# Reading a minibinder against the MarR regulator, change by change

Target, the regulatory protein MarR from Gemmatimonadaceae (possibly one domain of it): MPKRRFETPPLLAFDLLLRTALELDLQLGQALRPAEVTPAQYNVLRILRDAGRQGTACSEIAERLVRPDPDVTRLLDRLEARGFVTRARDTEDRRVVLARITPEGLAVLDKHGAAIAALHAEQFSRLDADEFDTLGALLEKLHGGDR

Starting binder, a 94-residue minibinder: MEELKEIGERHAERVKEIAEKYADDDDDDDDGYYEAIKELAEELVKEIEKAVKKLPDDIRELFKKLREWRGYSIDTAFFFAAYLILLYERRKKQ

The two are predicted to dock like this:
């Protein structure tokens, strides 16, 4: 009889989930080497693309990151140095600095997007479409409200 | 899979062309730039969807269901296209 089918204890389930997430993230970092950005930097670029012409503040970026990162300012410093992001003071509140993606940053997302999608497709290729949809639903159940 | 990479690379070149077109405008012409970028993004999604239309009918119908999924975007369009191509390639090896 299969031993693991219905007897995975909560602690083992946590360990498997964490190990799987870390392995998937490591693979993402390796796939992003040709773009010369980290997964965190790539995620910032995606957030800024979604924000569009208005840009977004550092605090909003921190809230929207998939991976918590206490040093969003350092991420933005590195991206700005690469020419992928600009920052400008908000005219309504000079304490707020808005970040915006540049055309060069957009090009990074577009140039590498298909390869990253292929990576994610390969990462989940053991799951059929119904299993993939079920995984998403289960993860949403686990991911509850605020902290 | 190569077709998706070519689509992405062409789009990146078109973003650069749009940036050059609006580079000598004054500060108040940002609306034209952002509208052109938005239209280009919509075109990109359509090109990705067209690449999926070359797949068999049952796989194309699955894509239509995935397209209705919440959070549909450029990233999800690329992912679903790549995922369905891989499923098709796995089916062919059987």
């Amino acid at each position: 009889m299969p031993k693991r089918r219905f007897e995975t204890p909560p602690l083992l389930a946590f360990d498997l989930l964490l190990r799987t997430a870390l392995e998937l993230d490591l693979q993402l970092g390796q796939a992003l080497r040709p773009a010369e950005v980290t997964p965190a930097q790539y995620n910032v670029l995606r957030i800024l693309r979604d924000a569009g012409r208005q840009g977004t503040a550092c605090s909003e970026i921190a809230e929207r990151l998939v991976r918590p990162d206490p040093d969003v300012t350092r991420l933005l410093d590195r991206l700005e140095a690469r020419g992928f992001v600009t920052r400008a003071r908000d005219t309504e509140d000079r304490r707020v600095v808005l970040a915006r993606i540049t055309p060069e940053g957009l090009a990074v997302l577009d140039k590498h997007g298909a390869a990253i999608a292929a990576l994610h497709a390969e990462q989940f290729s053991r799951l059929d479409a119904d299993e993939f949809d079920t995984l998403g639903a289960l993860l949403e159940k686990l991911h509850g409200g605020d902290r | 899979m190569e077709e998706l990479k070519e689509i992405g690379e062409r789009h990146a070149e078109r973003v650069k062309e749009i940036a050059e077109k609006y580079a000598d405008d004054d500060d108040d012409d940002d609306d034209g730039y952002y509208e052109a970028i938005k239209e280009l993004a919509e075109e990109l999604v359509k090109e990705i969807e067209k690449a999926v239309k070359k797949l068999p009918d049952d796989i194309r119908e699955l894509f239509k269901k995935l397209r209705e999924w919440r959070g549909y975007s450029i990233d999800t369009a690329f992912f679903f296209a790549a995922y369905l191509i891989l499923l098709y390639e796995r089916r062919k090896k059987q």

MarR-family proteins are transcriptional regulators that typically bind DNA as dimers. The structures and the outcomes below all come from computation, not from binding measurements.

The site on the target is mostly helical. Its centre is a small-residue surface (Gly113, Ala114, Ala117, Ala118, Ala121), with Pro103 and Leu106 on one side and Phe132 on another. Charged residues surround it: Arg49, Arg53, Glu104, Asp110, Lys111, Glu122 and Asp128. In the starting model, binder helix 1 lay near Pro103, Leu106 and Asp110, helix 2 reached Arg53, and helix 4 ran along the alanines to the 125–129 stretch. Each variant below is compared with the parent sequence, meaning the best design up to that point.

## M1D and F78Y

The M1D, F78Y variant was predicted to bind the target worse, so the parent sequence stayed as it was. Met1, in the N-terminal loop, had packed on the target's Ala118, and Asp1 made no steady contact. Tyr78, in helix 4, kept the Phe78 contacts with Gly113, Ala114 and Ala117. The loss of a hydrophobic contact at position 1 may have contributed, but the two changes were not separated.

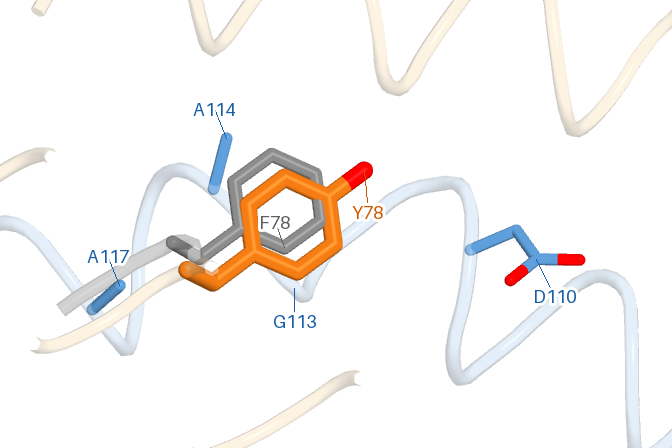
Close-up of F78Y, with the old side chain in gray, the new one in orange and target residues Asp110, Gly113, Ala114 and Ala117 in blue. Throughout, dashed lines are the polar contacts of just the one model drawn; the text follows the consensus of the predictions, so the two can differ.

## L87K

This was the binder carrying L87K, in helix 4, and it was predicted to outperform the parent sequence. The change was carried forward. Neither Leu87 nor Lys87 made a steady contact with the target, and Tyr83 nearby lost a hydrogen bond to the backbone of Asp128. The contacts therefore don't account for the gain.

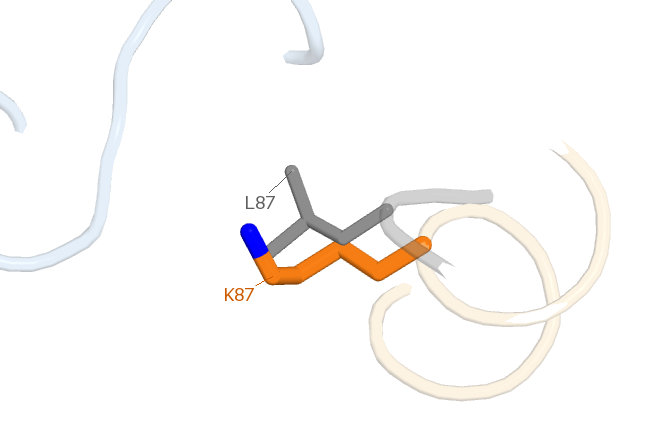
Close-up of L87K; no target residue is close enough to be drawn.

## A19G and A23K

With A19G and A23K, both in helix 1, the variant was expected to surpass the parent sequence, and both changes were kept. Ala19 had packed on Pro103, which Gly19 only grazed. Position 23 touched nothing steadily before or after. His11 also lost its contacts with Asp110, and Asp75 its packing on Arg46. On contacts alone this looks like a loss, so the improvement is unexplained, and neither change can claim it.

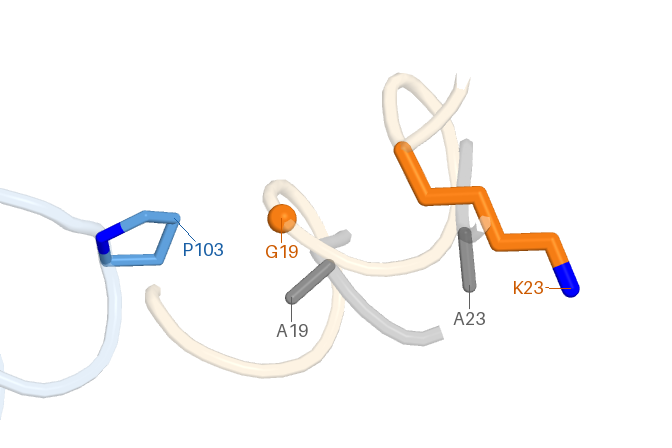
Close-up of A19G and A23K, with target residue Pro103.

## A12L

The A12L variant was predicted to bind the target far worse, and Ala12 was retained. In helix 1, Ala12 had packed on Ala107, Asp110 and Lys111. Leu12 packed on Ala114 instead, while Met1 lost Ala118 and Val15 lost both Pro103 and Leu106. The likely reason is size: the larger side chain seems to have disturbed helix 1's fit. New contacts from Leu62 and Lys87 didn't make up for it.

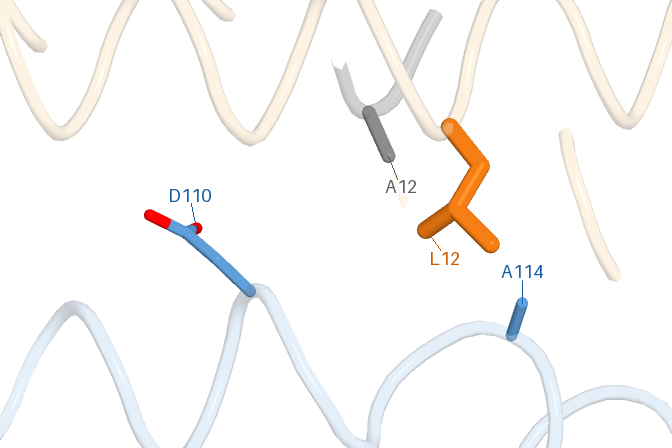
Close-up of A12L, with the old binder laid onto the new model and target residues Asp110 and Ala114.

## V15S and D25S

Next came the binder carrying V15S and D25S, which was predicted to underperform the parent sequence by a wide margin. Neither change was kept. Val15, in helix 1, had packed on Pro103 and Leu106. Ser15 gave that up for a hydrogen bond to Asp110. A small polar side chain probably suits those two hydrophobic residues poorly. Position 25, in the loop after helix 1, had no steady contact in either version, though its effect was not tested separately.

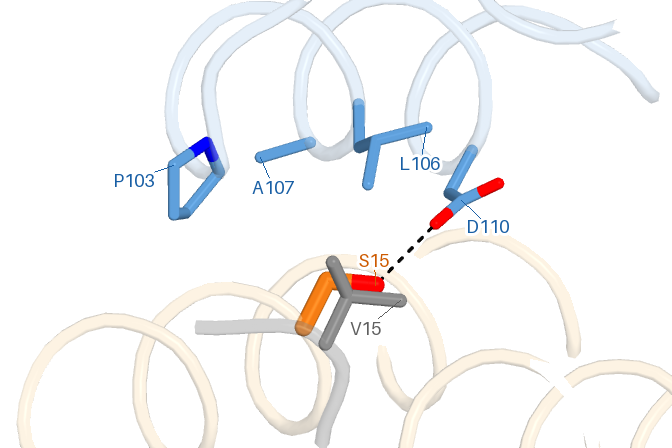
Close-up of V15S, with target residues Pro103, Leu106, Ala107 and Asp110.

## K16R, D30L, L62A and L86I

Given K16R, D30L, L62A and L86I, the variant was expected to surpass the parent sequence, and all four changes were carried forward. In helix 1, Arg16 packed on Lys111 where Lys16 had packed on Ala107. In helix 2, Leu30 packed on Leu106, whereas Asp30 had only brushed Arg53. Ala62, in helix 3, made slight contact with Ala129, which Leu62 had not held steadily. In helix 4, Ile86 kept Ala121 and Glu122 and added Ser125.

The binder also settled differently on the target, and Lys23 now packed on Glu104 and Ala107. Leucine against leucine is a plausible source of improvement, but four changes came together and none can be given the credit.

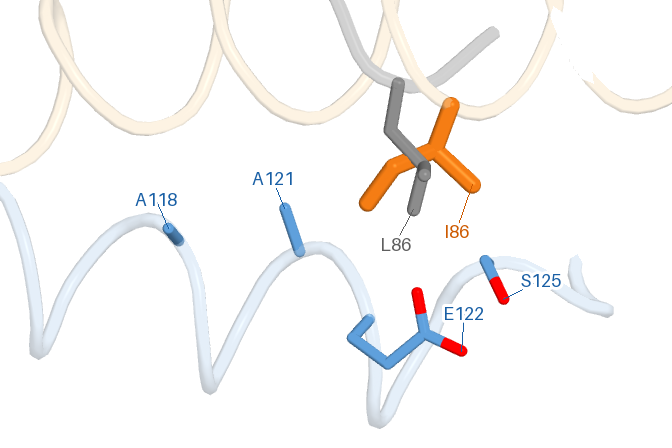
Close-up of L86I, with target residues Ala118, Ala121, Glu122 and Ser125.

## A82L and I86V

The A82L, I86V variant was predicted to bind the target far worse, so Ala82 and Ile86 stayed. Both lie in helix 4. Ala82 had packed on Ala118, and Leu82 reached Ala117 as well. Val86, one carbon shorter than isoleucine, made only slight contact with Ala121, Glu122 and Ser125, and Lys23 lost its packing on Glu104 and Ala107. More contact at position 82 didn't help overall, perhaps because leucine is too bulky there, but the pair was not split.

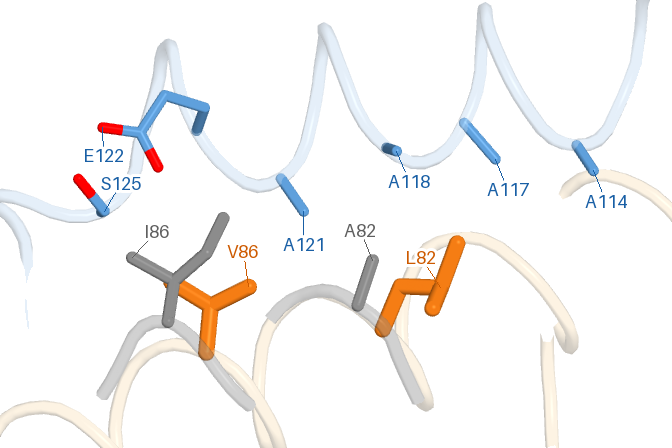
Close-up of I86V and A82L, with target residues Ala114, Ala117, Ala118, Ala121, Glu122 and Ser125.

## Y83R

This binder carried Y83R, in helix 4, and was predicted to underperform the parent sequence. Tyr83 was kept. It had packed on Ser125 and Phe132 and hydrogen-bonded to the backbone of Leu127 and Ala129. Arg83 held only the bond to Leu127. Losing the aromatic ring beside Phe132 probably mattered, although the whole binder also shifted.

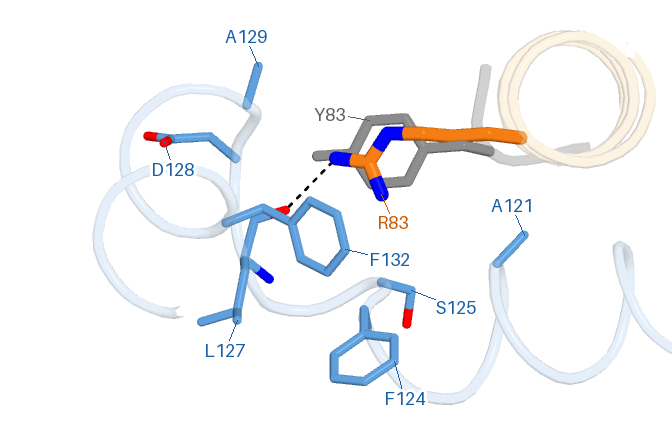
Close-up of Y83R, with target residues Ala121, Phe124, Ser125, Leu127, Asp128, Ala129 and Phe132.

## K23A and K93R

Given K23A and K93R, the variant was expected to fall short of the parent sequence, and neither change was kept. Lys23, in helix 1, had packed on Glu104 and Ala107, and Ala23 reached neither. Position 93, near the end of helix 4, touched nothing steadily in either version. Lysine's positive charge probably suits Glu104, and alanine has none to offer. The binder also shifted, with Leu30 losing Leu106.

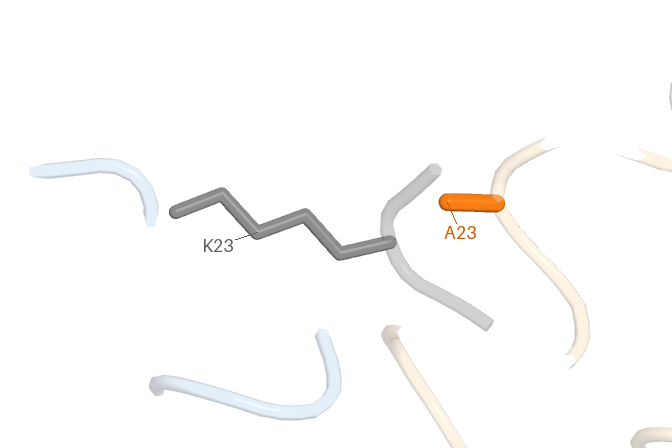
Close-up of K23A, with the old binder laid onto the new model; no target residue is close enough to be drawn.

## D27K and D31S

The D27K, D31S variant was predicted to bind the target worse, and the parent sequence was unchanged. Asp31, in helix 2, had formed a salt bridge with Arg53, which Ser31 merely grazed. Serine has no charge to pair with arginine, a likely part of the loss. Position 27, in the preceding loop, had no steady contact before or after, but its charge reversal can't be ruled out as a factor.

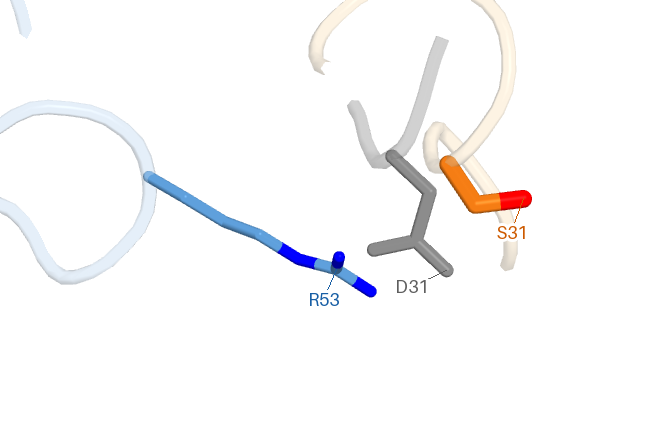
Close-up of D31S, with the old binder laid onto the new model and target residue Arg53.

## D25G and F79Y

Here the binder carried D25G and F79Y, and it was predicted to underperform the parent sequence. Both changes were dropped. Phe79, in helix 4, had packed on His120, Ala121 and Phe132, and Tyr79 kept only the first two. The added hydroxyl may be unwelcome on this hydrophobic patch. Position 25 grazed Pro103 in both versions. Leu30 also lost Leu106, so the loss can't be pinned on one change.

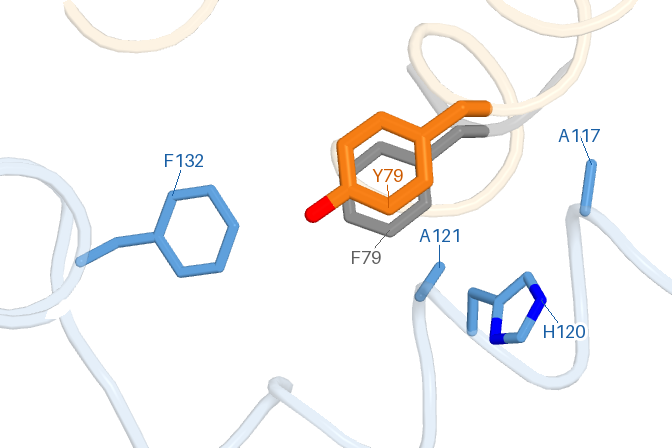
Close-up of F79Y, with target residues Ala117, His120, Ala121 and Phe132.

## L66V and A82L

Given L66V and A82L, the variant was expected to fall far short of the parent sequence, which was retained. Leu66, in helix 3, had packed on Ala129 and Phe132, and Ala82 on Ala118. The model could not place this variant reliably on the target, so there are no new contacts to interpret. A shorter side chain at 66 and a bulkier one at 82 could each have hurt the fit.

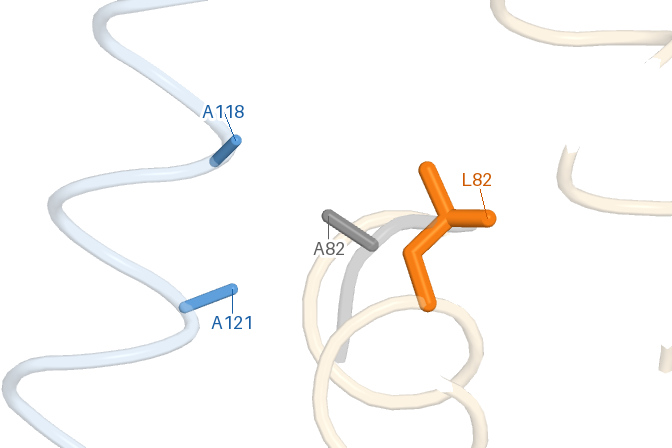
Close-up of A82L, with the variant laid onto the earlier design's position and target residues Ala118 and Ala121.

## Y33D

The Y33D variant was predicted to bind the target far worse, and Tyr33 stayed. In helix 2, Tyr33 had packed on Leu106 and Asp110 and hydrogen-bonded to Asp110. Asp33 made only slight contact with Pro103, and the binder shifted. The new side chain is negatively charged, like Asp110, and lacks the aromatic ring, so it is probably a poor substitute on both counts.

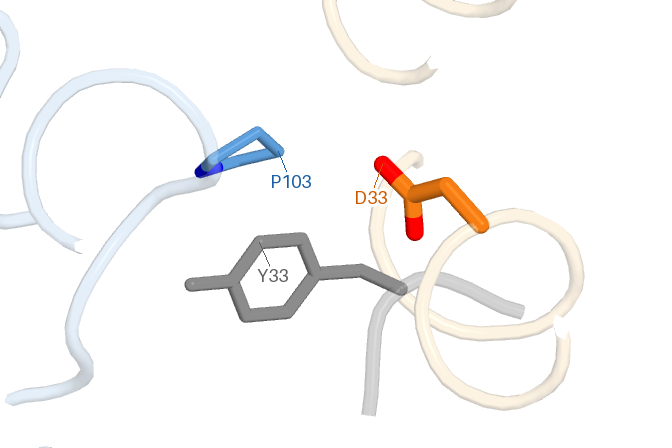
Close-up of Y33D, with the old binder laid onto the new model and target residue Pro103.

## K65R, D75E, F79L and Y83L

This binder carried K65R, D75E, F79L and Y83L, and it was predicted to underperform the parent sequence by a wide margin. None of the four was kept. Two positions gained charge pairs: Arg65, in helix 3, with Asp133, and Glu75, in helix 4, with Arg46 as well as Arg49. The other two, also in helix 4, lost ground. Leu79 no longer packed on Phe132, and Leu83 lost Ser125, Phe132 and both backbone hydrogen bonds, packing only on Ala121. The missing aromatic rings may have outweighed the added salt bridges, but the changes were not tested apart.

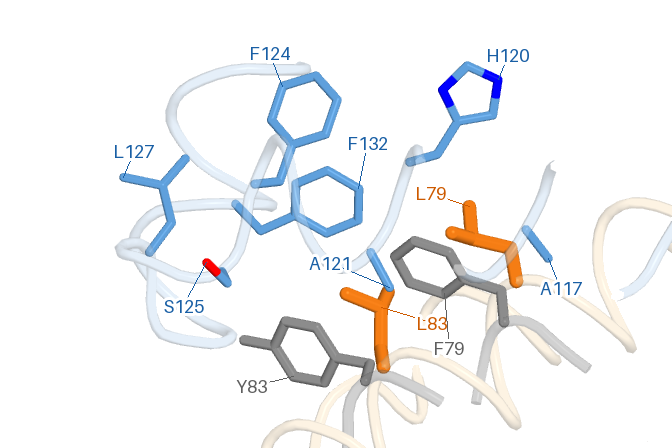
Close-up of Y83L and F79L, with target residues Ala117, His120, Ala121, Phe124, Ser125, Leu127 and Phe132.

## Y22M

Given Y22M, the variant was expected to fall far short of the parent sequence, so Tyr22 was retained. Tyr22, near the end of helix 1, had only grazed Pro103, while Met22 packed on it. The local contact improved, so it doesn't explain the result. The binder shifted as a whole, and Val15, Arg16 and Lys23 lost their contacts with Asp110, Lys111 and Glu104.

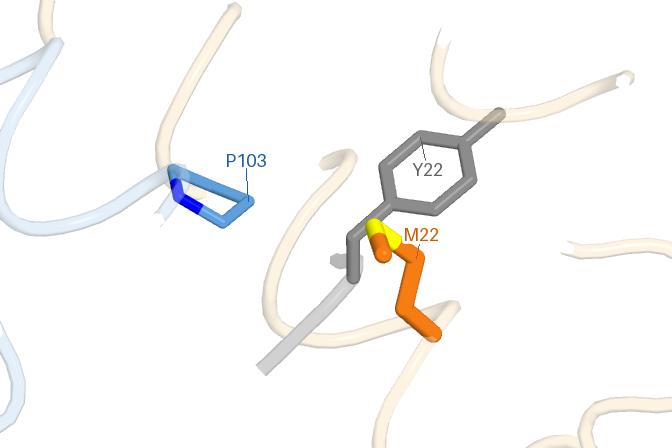
Close-up of Y22M, with the old binder laid onto the new model and target residue Pro103.

## Y22H

The Y22H variant was predicted to bind the target about as well, and the parent sequence kept Tyr22. His22 grazed Pro103 just as Tyr22 had. Elsewhere, Leu30 gained Pro103 and Trp69 gained Phe132, while Lys23 lost Glu104 and Ala107. Both side chains are aromatic, which may be why the swap was tolerated.

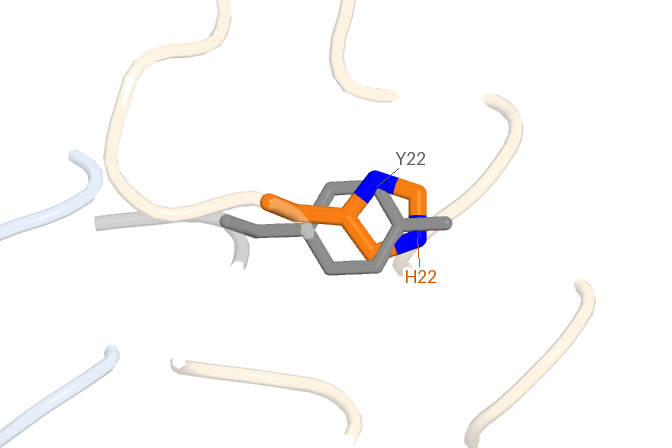
Close-up of Y22H; no target residue is close enough to be drawn.

## The best design and what this target wants

The best design was the one that took on K16R, D30L, L62A and L86I on top of L87K, A19G and A23K. It is predicted to bind far better than the starting binder.

Final binder: MEELKEIGERHAERVREIGEKYKDDDDDDLDGYYEAIKELAEELVKEIEKAVKKLPDDIREAFKKLREWRGYSIDTAFFFAAYLIIKYERRKKQ

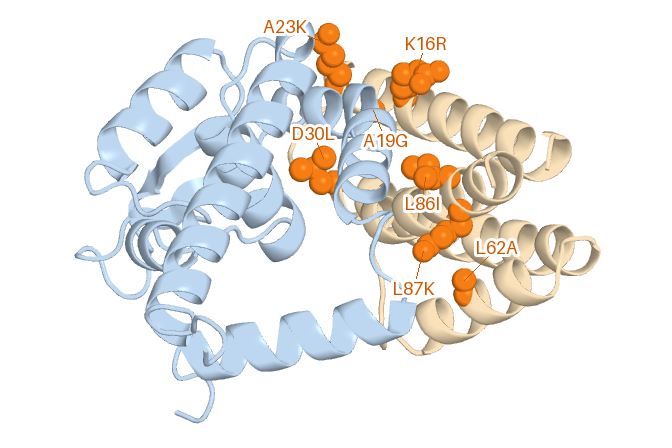
The whole final complex, with the target in pale blue, the binder in pale orange and side chains that differ from the start shown as orange spheres.

The predictions favor a binder that presses aromatic and hydrophobic side chains onto the target's helices and places charges at the edges. Tyr33 is best supported, since a change there was tested alone: it needs a ring and a polar group to meet Leu106 and Asp110, not an acid. Tyr83 should stay aromatic beside Phe132 while bonding to the target's backbone. Arginine alone was worse there, and leucine fared badly in a group. Phe79 looks best as phenylalanine, though both alternatives came with other changes.

Small residues matter where the helices run close. Ala12 should stay small, as leucine alone was far worse. Ala82 probably should too, since leucine failed in two different pairings. Val15, Leu66 and Ile86 appear to want their hydrophobic bulk, with the same caution about paired changes.

At the edges, the models favor an acid at 31 for Arg53, an acid at 75 for Arg49 and a lysine at 23 near Glu104. In the final model Lys87 also pairs with Asp128. What to avoid is extra bulk against the alanines, negative charge facing Asp110, and trading the rings near Phe132 for additional salt bridges. Position 22 tolerated histidine but not methionine, a reminder that a better local contact doesn't guarantee a better predicted binder.